# Designing a minibinder against a bacterial DUF4440 protein

The binder covered a mixed surface of helix, strand and loop on a bacterial DUF4440 domain-containing protein, with nonpolar side chains lying among charged ones. All structures and binding effects described here were computed, not measured.

Target sequence: MKKIILLFTVVLGIAAGTHAQTKDEADVAAAVEKMRLAMISANKADLENIASDNLTYGHSSGKLQNKAEFVDAFISKASVFVTITLTDQTIKITGTTAIVRHKLNAETADGGKPGTVNLGIMLVFVKQHGAWKLLARQAYKLPV

Starting binder, 88 residues: MSREEKVEELAEAVFEFVKKYGGDEEKLKEVVSIAANNEREIFYAVLRRIKNFKEDEETYLTILRILLRKMSEEKLEELAEKLEELLD

Structure prediction before any mutation:
Amino acid sequence: MKKIILLFTVVLGIAAGTHAQTKDEADVAAAVEKMRLAMISANKADLENIASDNLTYGHSSGKLQNKAEFVDAFISKASVFVTITLTDQTIKITGTTAIVRHKLNAETADGGKPGTVNLGIMLVFVKQHGAWKLLARQAYKLPV
Amino acid sequence: MSREEKVEELAEAVFEFVKKYGGDEEKLKEVVSIAANNEREIFYAVLRRIKNFKEDEETYLTILRILLRKMSEEKLEELAEKLEELLD
Repeated sequence: MKKIILLFTVVLGIAAGTHAQTKDEADVAAAVEKMRLAMISANKADLENIASDNLTYGHSSGKLQNKAEFVDAFISKASVFVTITLTDQTIKITGTTAIVRHKLNAETADGGKPGTVNLGIMLVFVKQHGAWKLLARQAYKLPV
Repeated sequence: MSREEKVEELAEAVFEFVKKYGGDEEKLKEVVSIAANNEREIFYAVLRRIKNFKEDEETYLTILRILLRKMSEEKLEELAEKLEELLD
């Protein structure tokens, strides 16, 4: 009798957890889209809104930026994304933490010079006051 | 006229349009509505970014050339007609 009760409890817990994680996945995907558009628009308020105050933003070169440096790179036009295409996106959620991975293809105009980039990206989002904020981004070079 | 010459002329026309009418949301929406669906949000975001063009003009023209090169010939012609209407 205890085995039957335990199995019933596990099934209900799994179903409830799956539903909650599906909503959180949609909310994280929406936060990723807001980040993509903010990086293209280079709007200061939008860039600040998508990021946690504790952001670490890593480039494939190994350069690290805090939140203010991340925002300033776009405002100064040291970083300019014209288009950003995200593919192969995965979202894994554990409580109030989300790990997102995708491939990024972008057309750039850093310092007014046209360019392209193709990178692997890992993002960490944390849920803060009901909103998913970017806590970490690491770009890395894809294998040739 | 070559396609690249059309793109360059349209980039300058779009830049002039934003210079004159960047604060007019209805006119911005009319121009953006011609962009491809998957580029519409990007095009609008870029157009709203143009605030000080003196020292940044070439950067914004580079951005516009990249976006316009992605449009079909039909959409480039449609944009040219809309800009003539709005800039008269």

The starting binder met this surface mainly through helices 3 and 4. Each mutant was built on the best design so far and compared with it.

## 1. R49→T

R49→T sent predicted binding sharply downward. In helix 3, the arginine had rested against the target's S41; with threonine, no reliable complex emerged. The short side chain probably lacked the necessary reach.

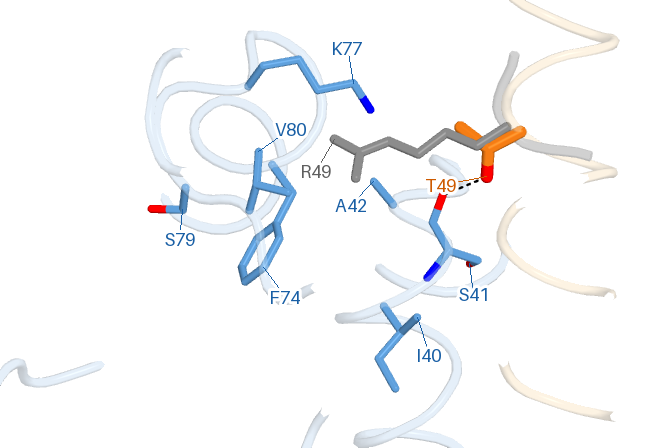
R49→T near target S41, F74 and V80, with the old side chain gray, the new one orange and target residues blue. In every panel, a dashed line is a polar contact in that particular model; a bond that most other predictions lack is treated as absent in the text.

## 2. I66→S

With I66→S, the binder was predicted to bind far more weakly than the best design so far. This helix 4 isoleucine had packed against target V82 and E107, and the mutant could not be placed with confidence. Small, polar serine presumably left that surface uncovered.

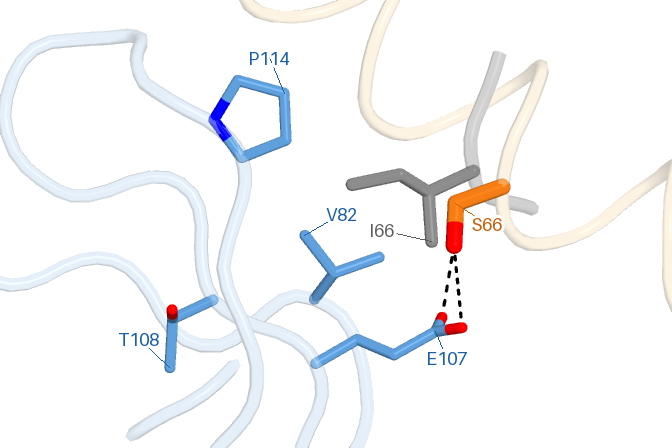
I66→S near target V82, E107 and P114.

## 3. Y60→K

When Y60→K was introduced, predicted binding hardly changed. Neither residue at this helix 4 position kept a steady hold on the target. Helix 3 picked up contacts with target R36, I40 and V80, without evident benefit, and the starting design was retained.

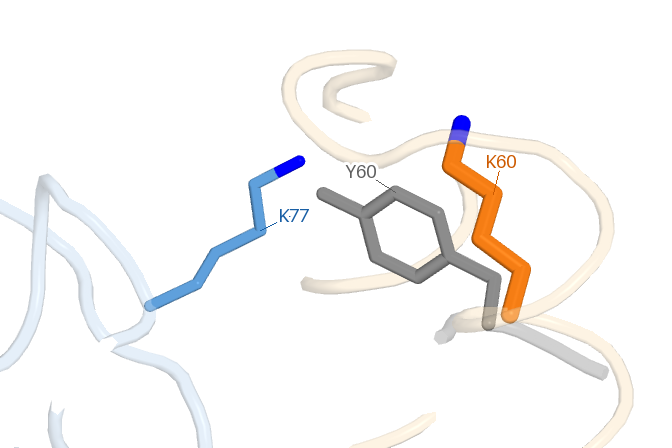
Y60→K near target K77.

## 4. K54→D

For K54→D, predicted binding moved steeply upward. The loop lysine had no lasting partner, whereas aspartate formed a salt bridge with target K77. Reversing the charge beside a target lysine plausibly turned repulsion into attraction. Elsewhere, binder A45 settled against target I40, and binder R48 touched target N43 and paired with target D46. The mutation was carried forward.

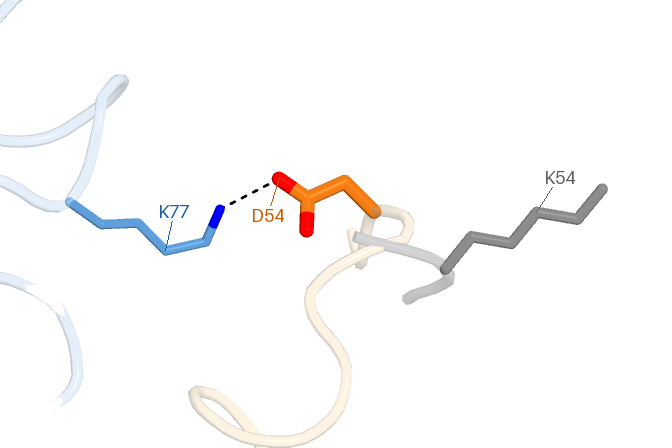
K54→D near target K77, with the old binder laid onto the new pose.

## 5. V46→I

The V46→I mutant was expected to bind more weakly than the best design so far. Valine in helix 3 had only grazed target I40 and V82. Isoleucine packed against both, and binder D56 gained contact with target K77. These added contacts did not explain the decline, and valine stayed.

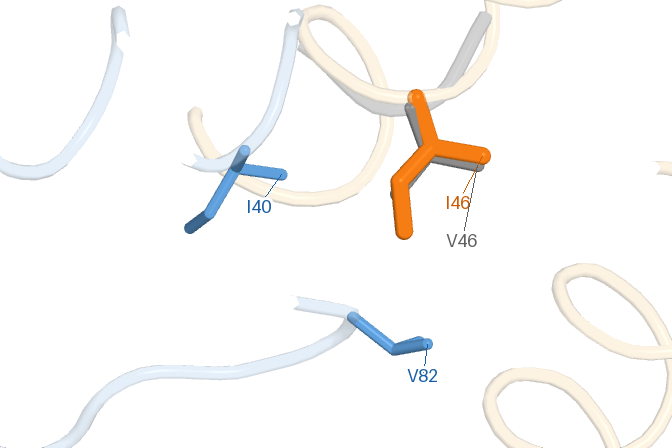
V46→I near target I40 and V82.

## 6. E41→Q

With E41→Q in place, the predicted verdict was improvement. The helix 3 glutamate had lain against target L37, close to the like-charged target E33. Glutamine, similar in size but neutral, preserved the L37 contact and probably relieved the repulsion. It was kept alongside D54.

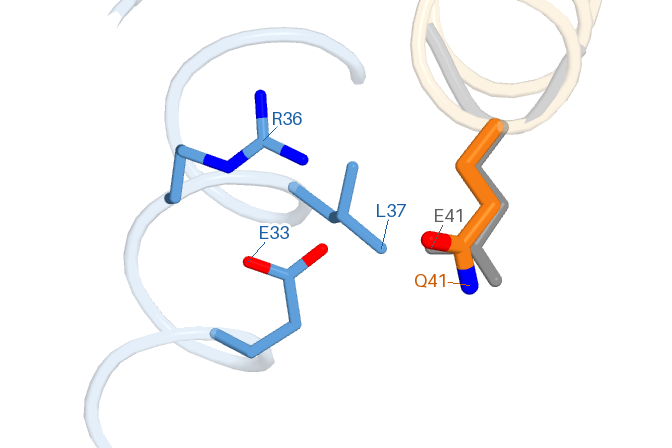
E41→Q near target E33, R36 and L37.

## 7. K29→V

K29→V shifted predicted binding downward. Neither residue at this helix 2 position touched the target consistently, so the contacts offered no explanation. Valine favors helices less than lysine does and may have unsettled the binder itself. The mutation was dropped.

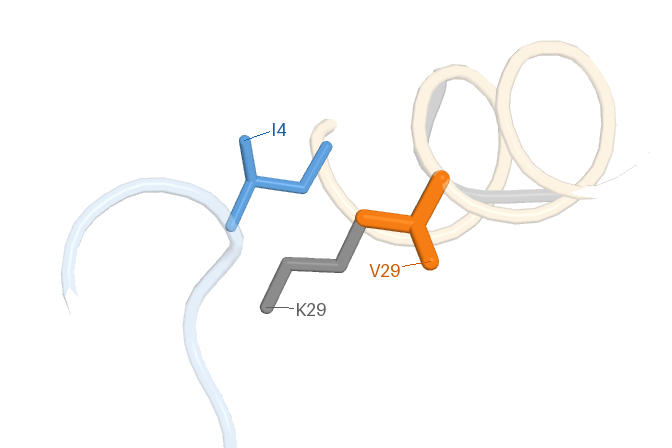
K29→V near target I4, with the old binder laid onto the new pose.

## 8. R49→I

The R49→I mutant was modelled as binding far more weakly than the best design so far. By now, the arginine lay against target S41, A42 and V80 and hydrogen-bonded to the backbone of target F74. Isoleucine gave no dependable complex. Like threonine, it lacked the long arm and hydrogen-bonding tip that this site seemed to need.

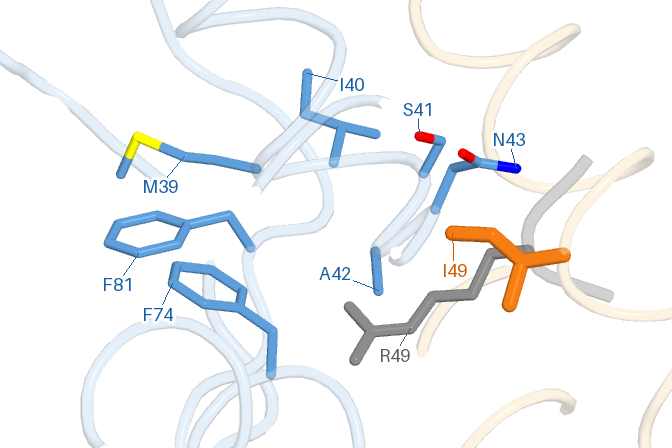
R49→I near target S41, A42 and F74, with the mutant laid onto the earlier pose.

## 9. I42→D + F53→G + L67→I + K70→R

When I42→D + F53→G + L67→I + K70→R were introduced, predicted binding improved. In helix 3, I42 had packed against target R36, I40 and T83. Aspartate kept the I40 contact, formed a salt bridge with R36 and hydrogen-bonded to the backbone of target I84, putting its carboxylate to two uses.

In helix 4, I67 sat against target V82 and T83, which leucine had only brushed. R70 retained the lysine's contact with T83 and its salt bridge to target E107. Loop position 53 had no stable contact before or after. Binder D56 gained contact with target K77, while binder T59 left target G112. No single mutation could be credited, and all four were carried forward.

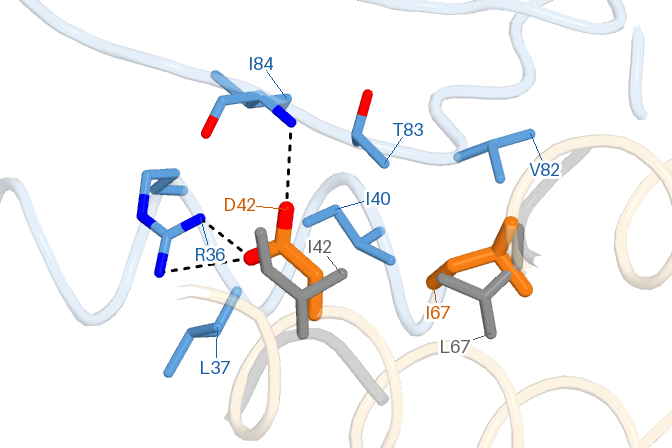
I42→D and L67→I near target R36, I40, V82, T83 and I84.

## 10. A45→L + R48→N + I63→W + R70→T

For A45→L + R48→N + I63→W + R70→T, the predicted direction was steeply downward. N48 lost the salt bridge to target D46, and T70 lost the one to target E107. L45 kept target I40 but traded S41 for L37. In helix 4, W63 added target K77 to the isoleucine's partners, V80 and V82.

Binder R49 lost its hold on target A42, F74 and V80 and lay near the like-charged K77, although binder E55 gained a salt bridge to that lysine. Lost charge pairs and added bulk may both have contributed, and the set was discarded.

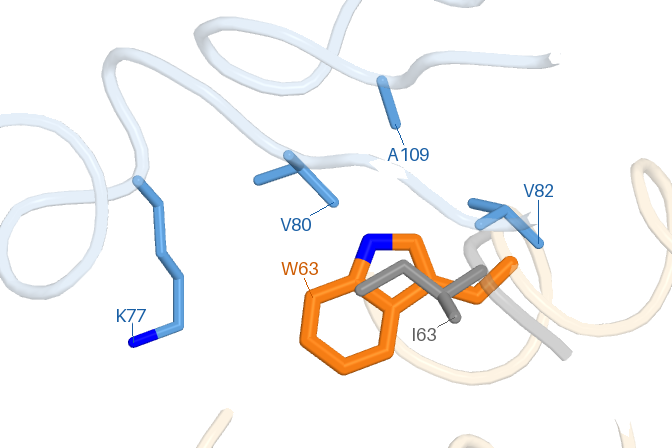
I63→W near target K77, V80, V82 and A109.

## 11. I63→Y

I63→Y alone was predicted to bind far more weakly than the best design so far. Tyrosine still covered target V80 and V82 and also reached A109, while binder D42 and E55 gained contacts. However, binder A45 left target S41, and binder R49 lost target A42 and its hydrogen bond to F74. R49 had also slipped in the tryptophan mutant, suggesting that a large ring here disturbed the seating of helix 3.

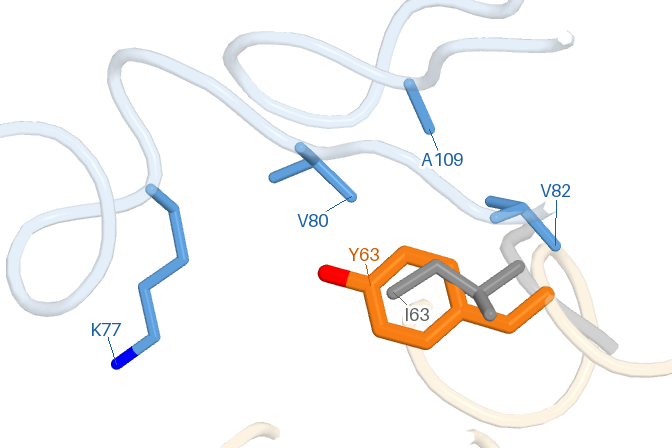
I63→Y near target V80, V82 and A109.

## 12. R49→L + D54→F + I66→M + R70→H

Introducing R49→L + D54→F + I66→M + R70→H severely impaired predicted binding. No trustworthy complex was obtained. The mutations removed the arginine that hydrogen-bonded to the backbones of target I40 and F74, along with the salt bridge partners of target K77 and E107. They also replaced the isoleucine covering target V82 and P114. Losing R49 might have sufficed, but the effects could not be separated.

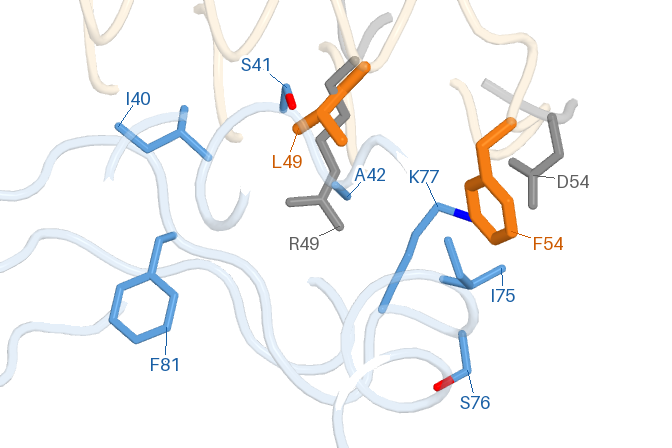
R49→L and D54→F near target I40, S41 and K77, with the mutant laid onto the earlier pose.

## 13. L28→M

L28→M left predicted binding about level. This helix 2 position made no regular target contact with either side chain, and one nonpolar residue apparently substituted for another. Leucine was retained.

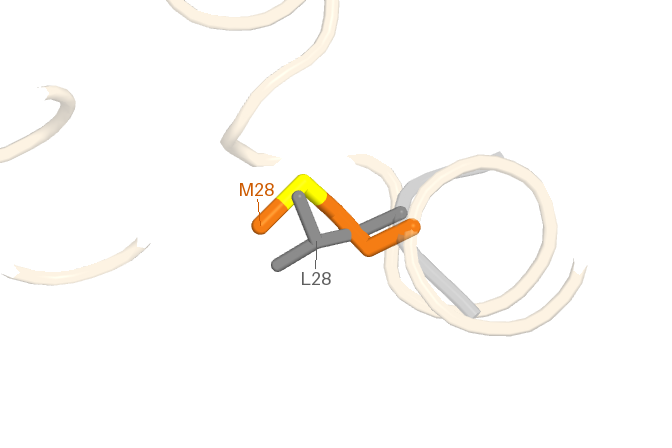
L28→M, with no target residue close enough to draw.

## 14. R69→K

The R69→K mutant was expected to bind about as strongly as the best design so far. Although on helix 4, neither residue engaged the target steadily, and the positive charge was conserved. Arginine stayed.

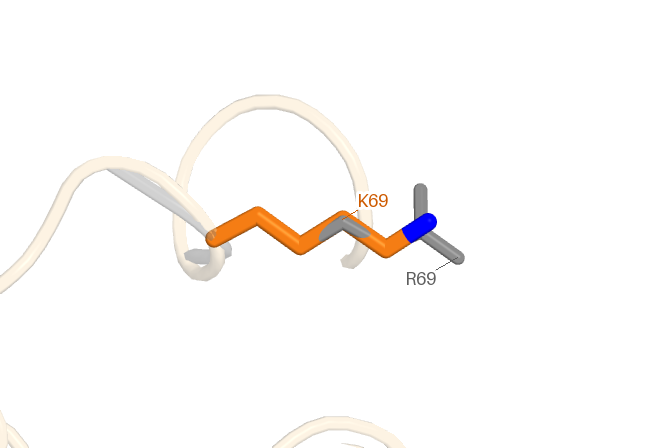
R69→K, with no target residue within drawing range.

## 15. I66→K

With I66→K, the predicted verdict was severe impairment. Isoleucine had covered target V82, E107 and P114, and the lysine mutant had no convincing placement. Although E107 offered an opposite charge, this result and the serine one suggested that the site needed nonpolar packing.

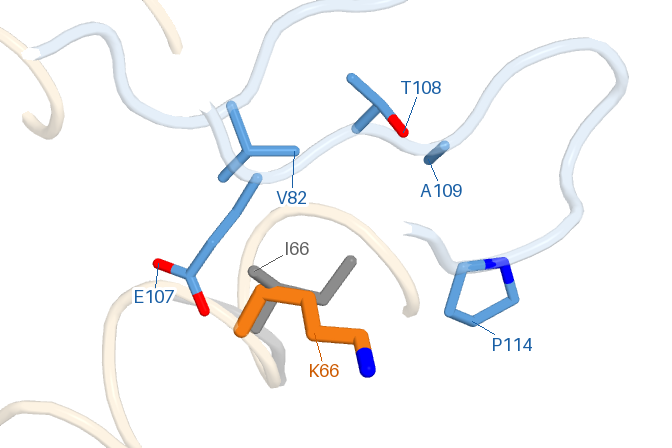
I66→K near target V82, E107 and P114, with the mutant laid onto the earlier pose.

## 16. D42→Y + R48→Y + R49→E + I66→N

D42→Y + R48→Y + R49→E + I66→N drove predicted binding far downward. No reliable complex was found. The tyrosines removed the charges that had paired with target R36 and D46, glutamate could not donate the hydrogen bonds of R49, and asparagine put a polar group at position 66. Any of these could have contributed.

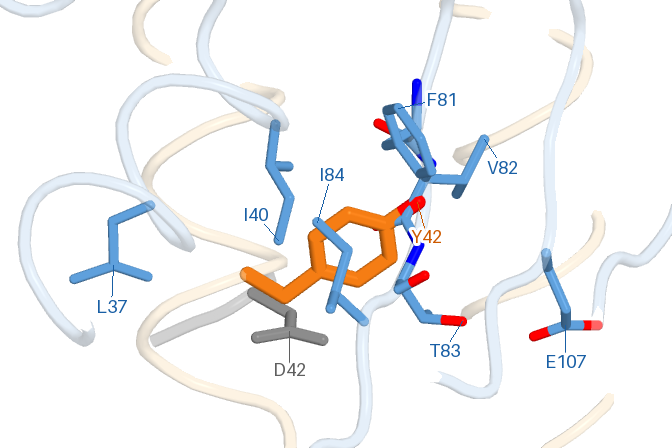
D42→Y near target I40, T83 and I84, with the mutant laid onto the earlier pose.

## What this target wants from a binder

The best design overall was mutant 9, carrying E41→Q + I42→D + F53→G + K54→D + L67→I + K70→R. Its interface was confidently modelled, and it was predicted to bind far better than the starting design.

Final binder: MSREEKVEELAEAVFEFVKKYGGDEEKLKEVVSIAANNERQDFYAVLRRIKNGDEDEETYLTILRIILRRMSEEKLEELAEKLEELLD

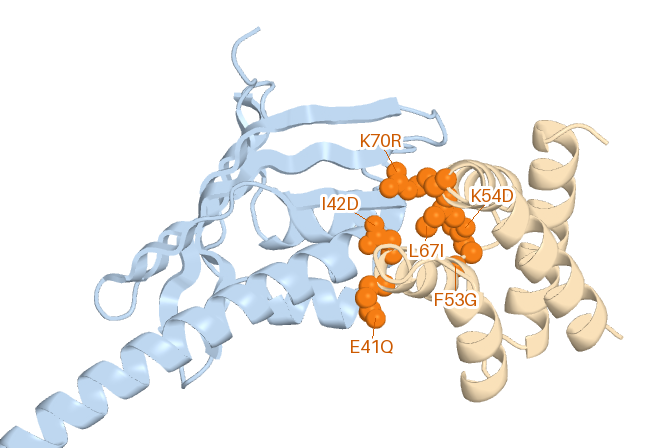
The final complex, with the target pale blue, the binder pale orange and side chains that differ from the start as orange spheres.

The predictions favored an aliphatic center, with binder I63, I66 and I67 over target V80, V82, T83 and P114, and small A45 and V46 beside target I40. They also favored arginine at binder position 49, reaching the backbones of target I40 and F74.

Around this center, the favored design matched the target's charges: binder D54 and D56 with target K77, binder D42 with target R36, and binder R48 and R70 with target D46 and E107. Of these pairs, only D54 was tested alone. Neutral Q41 was preferred to glutamate near target E33.

The predictions argued against replacing binder R49, placing polar residues at 66 or large rings at 63, enlarging V46, or putting valine at 29. Extra contacts did not by themselves improve predicted binding.